# Minibinder replacements against a Pseudoduganella N-acetyltransferase

The target is an N-acetyltransferase from Pseudoduganella.

Target sequence: MYAWRGYAGTHRVEEHPHRVTLFATERGETVGTVTLGFDSAEGLLADADFKDVIDGYRMQGGRVCEITKLAIAPGANSRQTLASLCHVMFIYSHTKHRCTDVFIEVNPRHRRYYETMLGFQCLGEQRINKRVNAPSFLLWTSMDHVAEQIAKLGGTASPTSTVRSLYPHFLPPADAASLTDRLLNKTK

Starting binder: KIKEPKKFKSYEELMKYIDEKTKEHRDELLKDKDLPVETYIYLPSGKRFKMELMAINKDIFIILIKQE

Predicted complex (target, then binder):
Amino acid sequence: MYAWRGYAGTHRVEEHPHRVTLFATERGETVGTVTLGFDSAEGLLADADFKDVIDGYRMQGGRVCEITKLAIAPGANSRQTLASLCHVMFIYSHTKHRCTDVFIEVNPRHRRYYETMLGFQCLGEQRINKRVNAPSFLLWTSMDHVAEQIAKLGGTASPTSTVRSLYPHFLPPADAASLTDRLLNKTK
Amino acid sequence: KIKEPKKFKSYEELMKYIDEKTKEHRDELLKDKDLPVETYIYLPSGKRFKMELMAINKDIFIILIKQE
Repeated sequence: MYAWRGYAGTHRVEEHPHRVTLFATERGETVGTVTLGFDSAEGLLADADFKDVIDGYRMQGGRVCEITKLAIAPGANSRQTLASLCHVMFIYSHTKHRCTDVFIEVNPRHRRYYETMLGFQCLGEQRINKRVNAPSFLLWTSMDHVAEQIAKLGGTASPTSTVRSLYPHFLPPADAASLTDRLLNKTK
Repeated sequence: KIKEPKKFKSYEELMKYIDEKTKEHRDELLKDKDLPVETYIYLPSGKRFKMELMAINKDIFIILIKQE
């Protein structure tokens, strides 16, 4: 996860045919970004450090993708913003492009957040991320798990909830169905 | 519903454009929040990208940018 601050003027949209950049705005101000990367002949960015692990999923017929460059501005709506980004990524990657497995290579201090809030699992031991020369873990979840959590919890967030999950902040079923139809059907 | 592609010389310029476009299209997107607004842009490399704007709710919009 990248620190939010100075994103404008210090980062760029990744100009790559197999990567998609998402932004989130809150009341006309950009407050979040993430990149969704699809597998290709060039592979995933995480292959630089964890190819052996990811190849295990490819060999079993998995259609792999990855999340990179996640940054969210701190604020009152940061959970809802992140959930919205994640839900759109889910529709685009799983529902539209049929990905089955999603990976994220994370700084150790962010590992617990993804495990607790999104249900990611850590695969193997810590390694060095060659791009930033720093410790990292590879986290994974199945798109089936994400689909189940959205179906069970999407739209159930409440001010008094003690649930330690991001999924309640995902779109409620009716809104999710409408957005999904839109993205898949391309209007008629 | 932006009809003419915008060319950007920097990512700061792109970010300002995104902020402006979410404000400009706010009422349209909220009136029919399931219809993304599509436009095309050119990034500093000269490559063409598709930009889609979607309302999640009255406060949060999502913009998706992919190479065409």

All structures and binding effects here are computed, and none has been tested experimentally.

## E38→K and I62→V

This variant carries E38→K and I62→V, and is predicted to outperform the starting binder. In the binder's fourth strand, the smaller V62 keeps isoleucine's contacts with target S84, L85 and V88 but gives up target A24. In the second strand, K38 grazes target N185, where glutamate had no steady partner. Either replacement could account for the gain, and both carry forward.

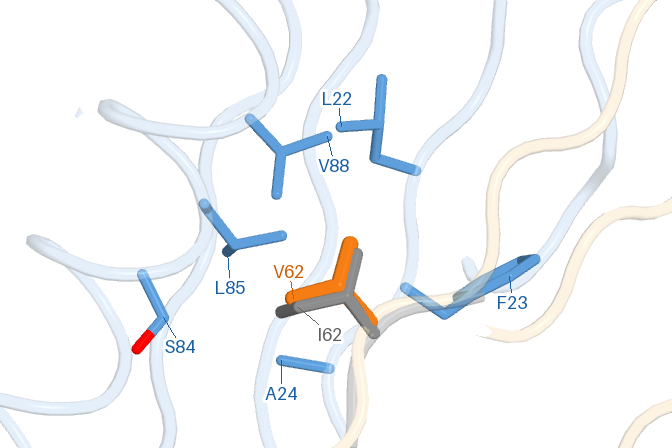
I62→V beside target A24, S84, L85 and V88, with the old side chain gray, the new one orange and target residues blue. In every panel, a dashed line is a polar contact in that particular model; some don't hold up in repeat predictions, and the text doesn't count them.

## L14→F and K66→Q

The L14→F and K66→Q variant's predicted grip is no tighter or looser than that of the best design so far. On the binder's helix, the larger F14 rests against target V13, which leucine only brushed. Q66 stays beside target V20 and adds a hydrogen bond to target Y92. Neither replacement is kept.

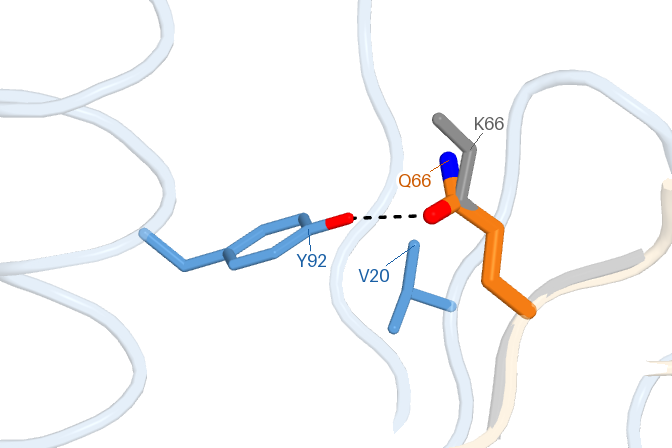
K66→Q with target V20 and Y92.

## L14→F and D34→E

The binder is changed by L14→F and D34→E, with no net effect on predicted binding. F14 again meets target V13, while the binder's loop loses its faint contact between position 34 and target R182. Fuller packing at position 14 has now brought no gain in either pairing, and both replacements are dropped.

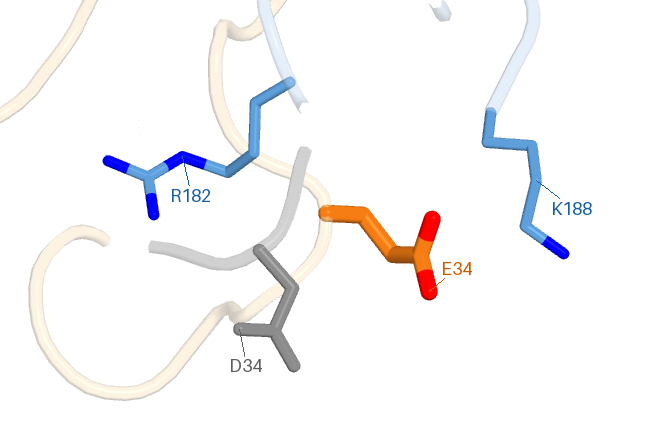
D34→E with target R182 and K188.

## D19→E and D59→Q

Carrying D19→E and D59→Q, the binder matches the best design so far in modeled binding. The longer E19 preserves aspartate's hydrogen bonds to target T30. The pose shifts, and neutral Q59 trades a salt bridge and backbone pairing with target R27 for hydrogen bonds to target E26 and T81, which may compensate. Neither is retained.

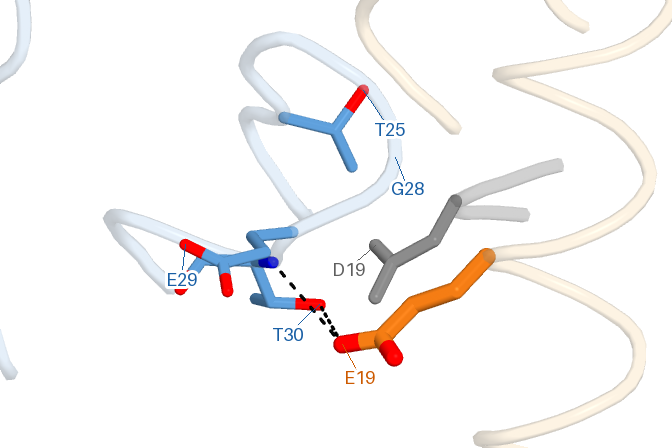
D19→E with target G28, E29 and T30.

## K33→P and K66→R

With K33→P and K66→R, the expected grip stays about the same. In the binder's loop, P33 leans against target R182, replacing a backbone hydrogen bond to that residue. The broader R66 reaches target Y92 as well as V20. The pair is set aside.

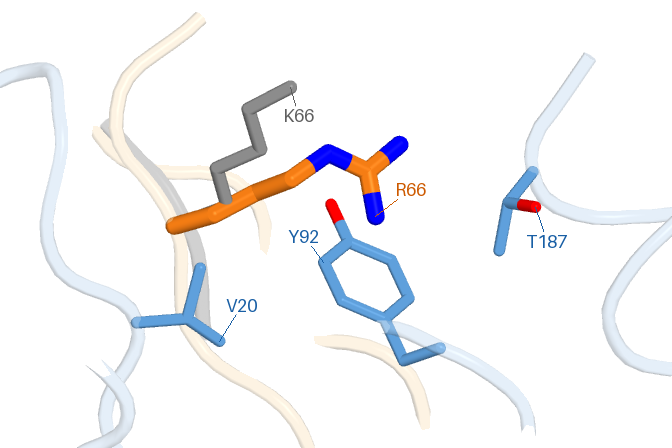
K66→R with target V20, Y92 and T187.

## T22→P and V62→F

The replacements T22→P and V62→F bring a large predicted impairment. P22 loses threonine's hydrogen bond to target T25, and its lack of an amide hydrogen may disturb the binder's helix. F62 reaches target A24 but could crowd the site around target S84, L85 and V88, and binder M54 loses contact with that V88. The two effects cannot be separated, and both replacements are discarded.

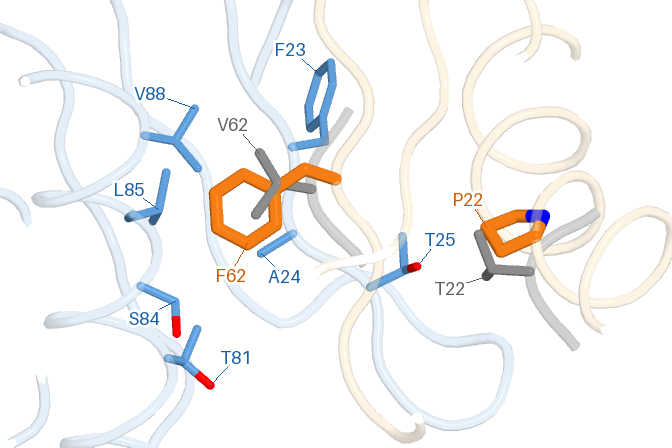
V62→F and T22→P with target A24, T25, S84, L85 and V88.

## K33→R and D34→E

This variant, with K33→R and D34→E, is predicted to bind about as well as the best design so far. Both charges are conserved, but the loop loses K33's backbone hydrogen bond and D34's light contact with target R182. Those contacts seem dispensable in this design. Neither replacement carries forward.

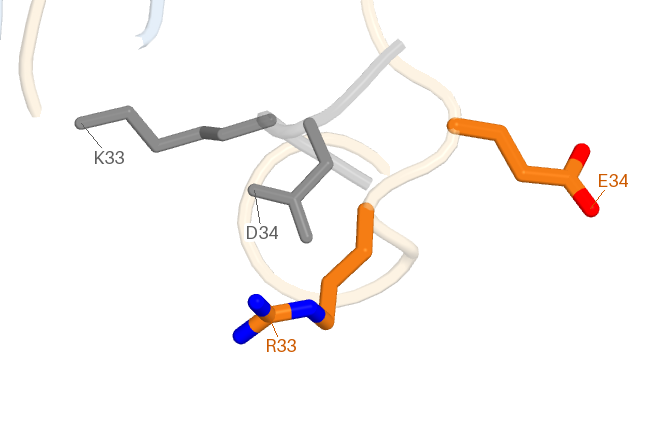
D34→E and K33→R, with the old binder laid onto the new pose and no target residue close enough to draw.

## D59→E and K66→P

The D59→E and K66→P variant's computed grip is essentially unchanged, although the pose shifts. E59 loses the salt bridge to target R27 but hydrogen-bonds to its backbone. P66 adds target P17 and R19 to lysine's contact with V20, so proline appears tolerable near the end of this strand. The pair is not kept.

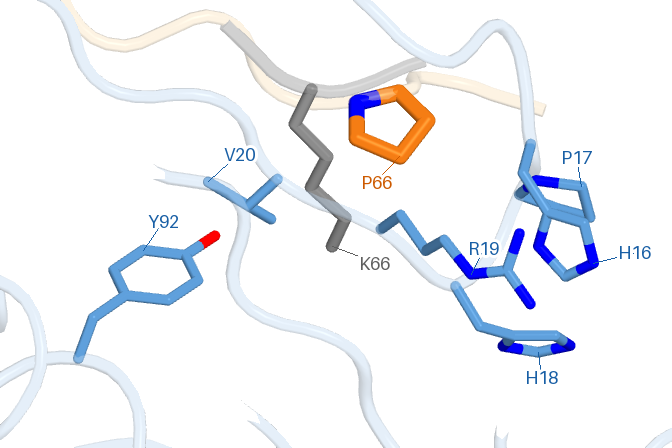
K66→P with target P17, R19 and V20.

## L35→Y and L43→Y

Introducing L35→Y and L43→Y has no net effect on predicted binding. Y35 lies against target K188, whereas leucine skimmed target R182 and K186. In the second strand, Y43 spreads from target V13 onto E14 and E15, while binder F49 loses that V13. The aromatic rings may merely redistribute packing, and both are dropped.

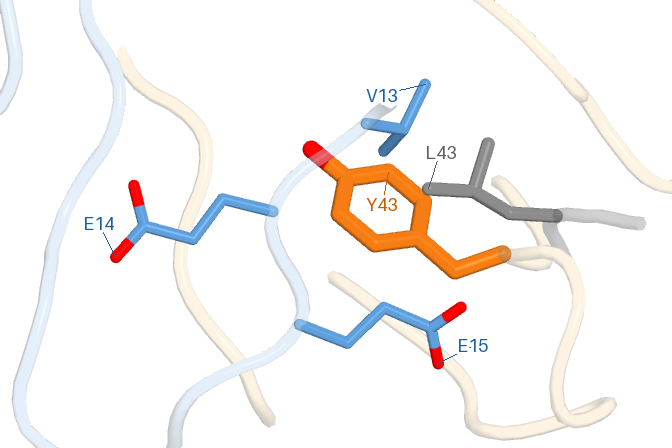
L43→Y with target V13, E14 and E15.

## K23→Q and S45→Q

With K23→Q and S45→Q, the binder is predicted to underperform the best design so far. Q23 sits against target G28 as lysine did. Q45 lies along target E15 and bonds to it through the binder's backbone, replacing serine's hydrogen bond. A short hydroxyl may suit that carboxylate better, though the lost charge at position 23 could also matter. Both are discarded.

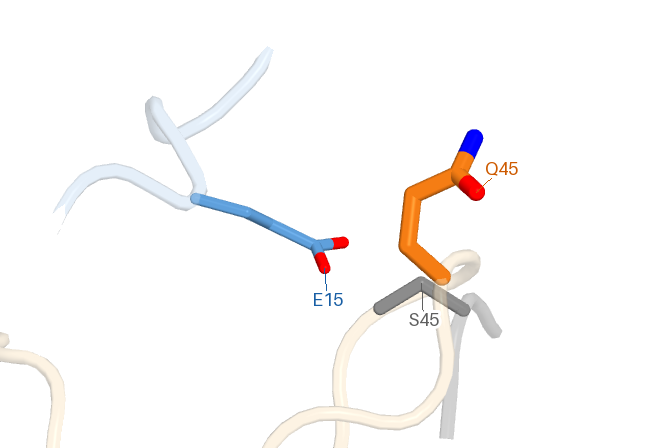
S45→Q with target E15.

## T22→S and P36→V

The T22→S and P36→V variant's predicted grip is tighter than before. S22 keeps the hydrogen bond to target T25 despite shedding a methyl group, and V36 contacts target R182 as proline did. Elsewhere, binder A55 gains a backbone hydrogen bond to that R182, and binder L43 regains target E15. Removing proline may let the loop settle differently, but neither replacement is tested alone. Both enter the best design so far.

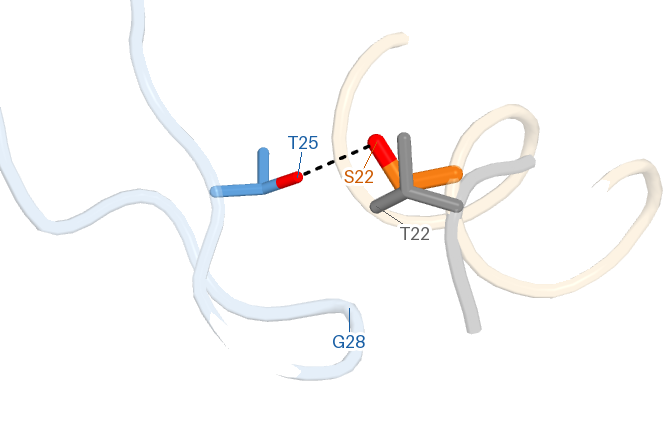
T22→S with target T25 and G28.

## L43→V and L64→V

Changing the binder by L43→V and L64→V leaves modeled binding about level. V43 keeps target E15 but loses V13, and the shorter V64 only skims target V20 and Y92, where leucine fitted closely. A new salt bridge between binder K47 and target E15 may offset the thinner packing. Both leucines stay.

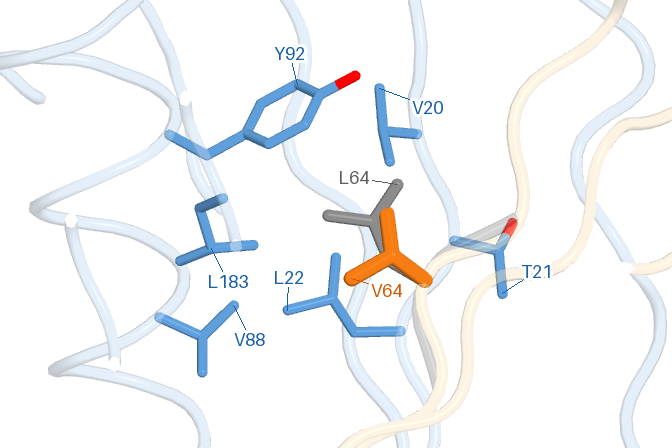
L64→V with target V20, L22, V88 and Y92.

## K58→E and I65→M

This variant carries K58→E and I65→M, and matches the best design so far in predicted binding. E58 removes a positive charge near target R27 but makes little contact with it. M65 preserves isoleucine's packing with target V13 and F23 and its backbone pairing with target T21, suggesting that either hydrophobic shape fits. Neither is adopted.

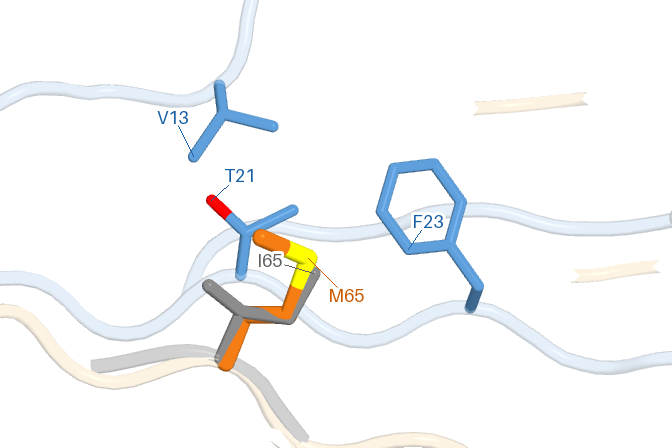
I65→M with target V13, T21 and F23.

## K47→L and I60→L

After K47→L and I60→L, the expected grip is neither tighter nor looser. Position 47, in the binder's third strand, only brushes target E15 whether charged or hydrophobic. L60 keeps target Q80 but loses T81, apparently at little cost. The pair is dropped.

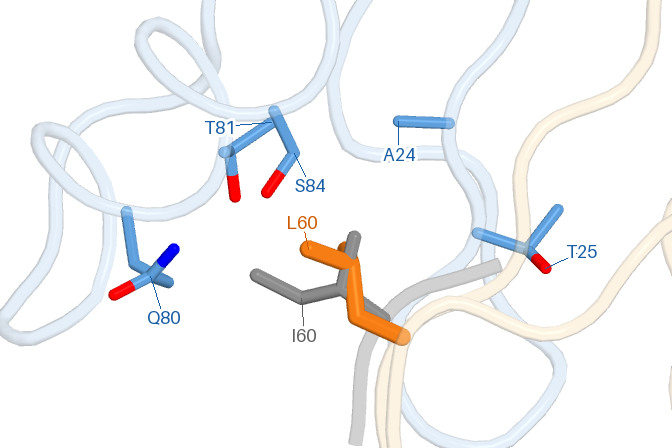
I60→L with target Q80 and T81.

## Y11→D and F61→Y

The binder is changed by Y11→D and F61→Y, and predicted binding weakens. On the binder's helix, Y11 lay against target R12 and V13 and hydrogen-bonded to V13 and E15. The short, charged D11 instead touches target H11 and bonds to the target's R12 backbone. Y61 preserves backbone pairing with target T25, so losing the ring at position 11 is the likelier cause. Neither is kept.

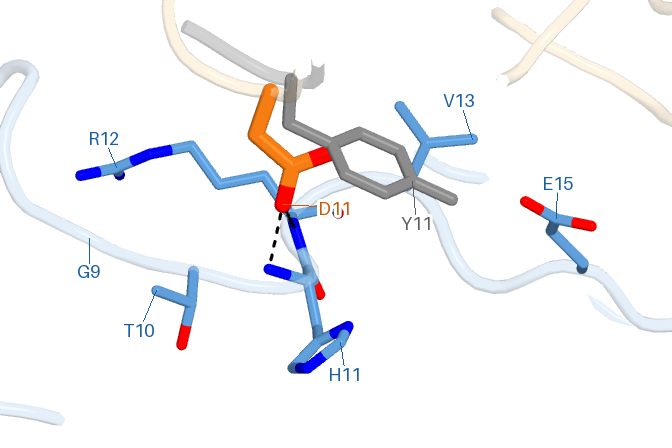
Y11→D with target H11, R12, V13 and E15.

## S45→G and D59→K

Carrying S45→G and D59→K, the binder falls behind the best design so far in computed binding. Glycine has no hydroxyl and loses the hydrogen bond to target E15. K59 gives up the salt bridge and backbone pairing with target R27 and touches target V31 instead. Earlier variants lost that bridge without penalty, so the reversed charge or the missing serine is a more plausible cause. Both are discarded.

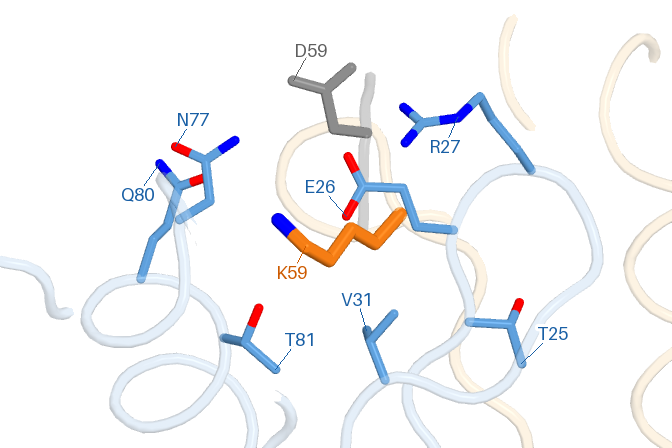
D59→K with target E26, R27 and V31.

## K33→N and L35→I

The K33→N and L35→I variant's predicted grip is looser than before. In the best design so far, K33 forms a salt bridge with target D175 and backbone hydrogen bonds to target S178 and R182. Neither N33 nor I35 holds a steady contact, and leucine's light touch on target R182 disappears. Position 33 tolerated proline and arginine in a design lacking that bridge, so lysine may matter only in this loop arrangement. Neither replacement is kept.

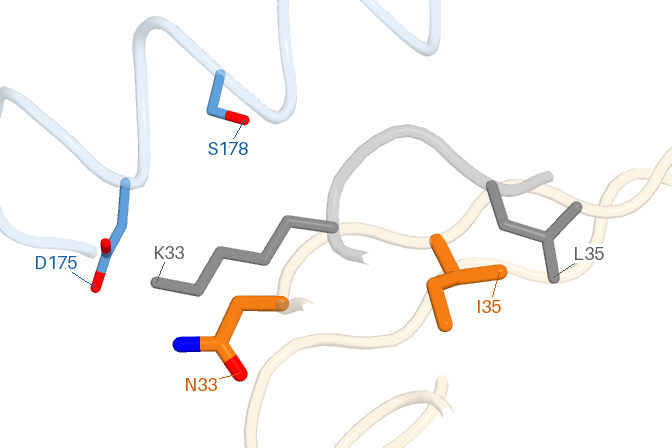
K33→N and L35→I with target D175 and S178.

## The resulting design

The best design overall combines T22→S, P36→V, E38→K and I62→V. It is predicted to bind better than the starting binder, with a confidently modeled interface.

Final binder: KIKEPKKFKSYEELMKYIDEKSKEHRDELLKDKDLVVKTYIYLPSGKRFKMELMAINKDIFVILIKQE

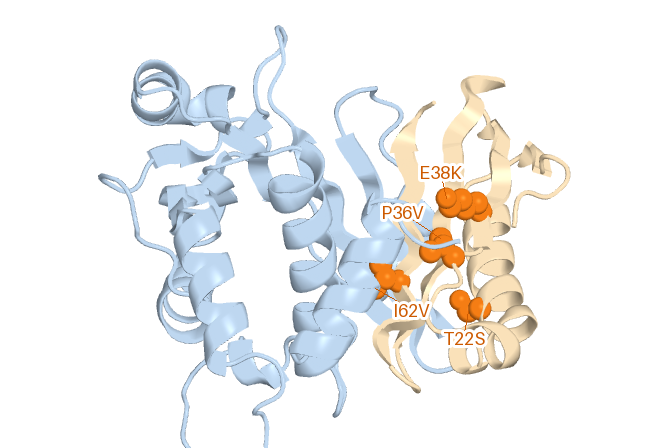
The whole final complex, with the target pale blue, the binder pale orange and side chains that differ from the start as orange spheres.

## What the predictions favor

The modeled interface centers on an extended β-sheet, with binder F61, I63 and I65 pairing through their backbones with target T25, F23 and T21. The predictions favor aliphatic side chains along this strand, including compact valine at 62 against target S84, L85 and V88. Binder M15 and I18 cover target F23, while binder M54 and I56 meet the target helix around L179, though these positions were not varied.

Around this core, the predictions favor tyrosine at binder position 11 against target R12 and V13, an acid at 19 for target T30, and small hydroxyl side chains at 22 and 45 for target T25 and E15. Acidic or neutral polar residues suit binder position 59 near target R27, and the final loop pairs binder K33 with target D175. Binder position 66 accepts varied chemistry, and extra contacts there or at 14 bring no predicted gain.

The combination to avoid most is proline at 22 with phenylalanine at 62. The predictions also disfavor variants that remove the ring at 11, replace serine at 45, put lysine at 59 or detach the loop around 33. Every replacement was tested in a pair, so these preferences for single positions remain inferences.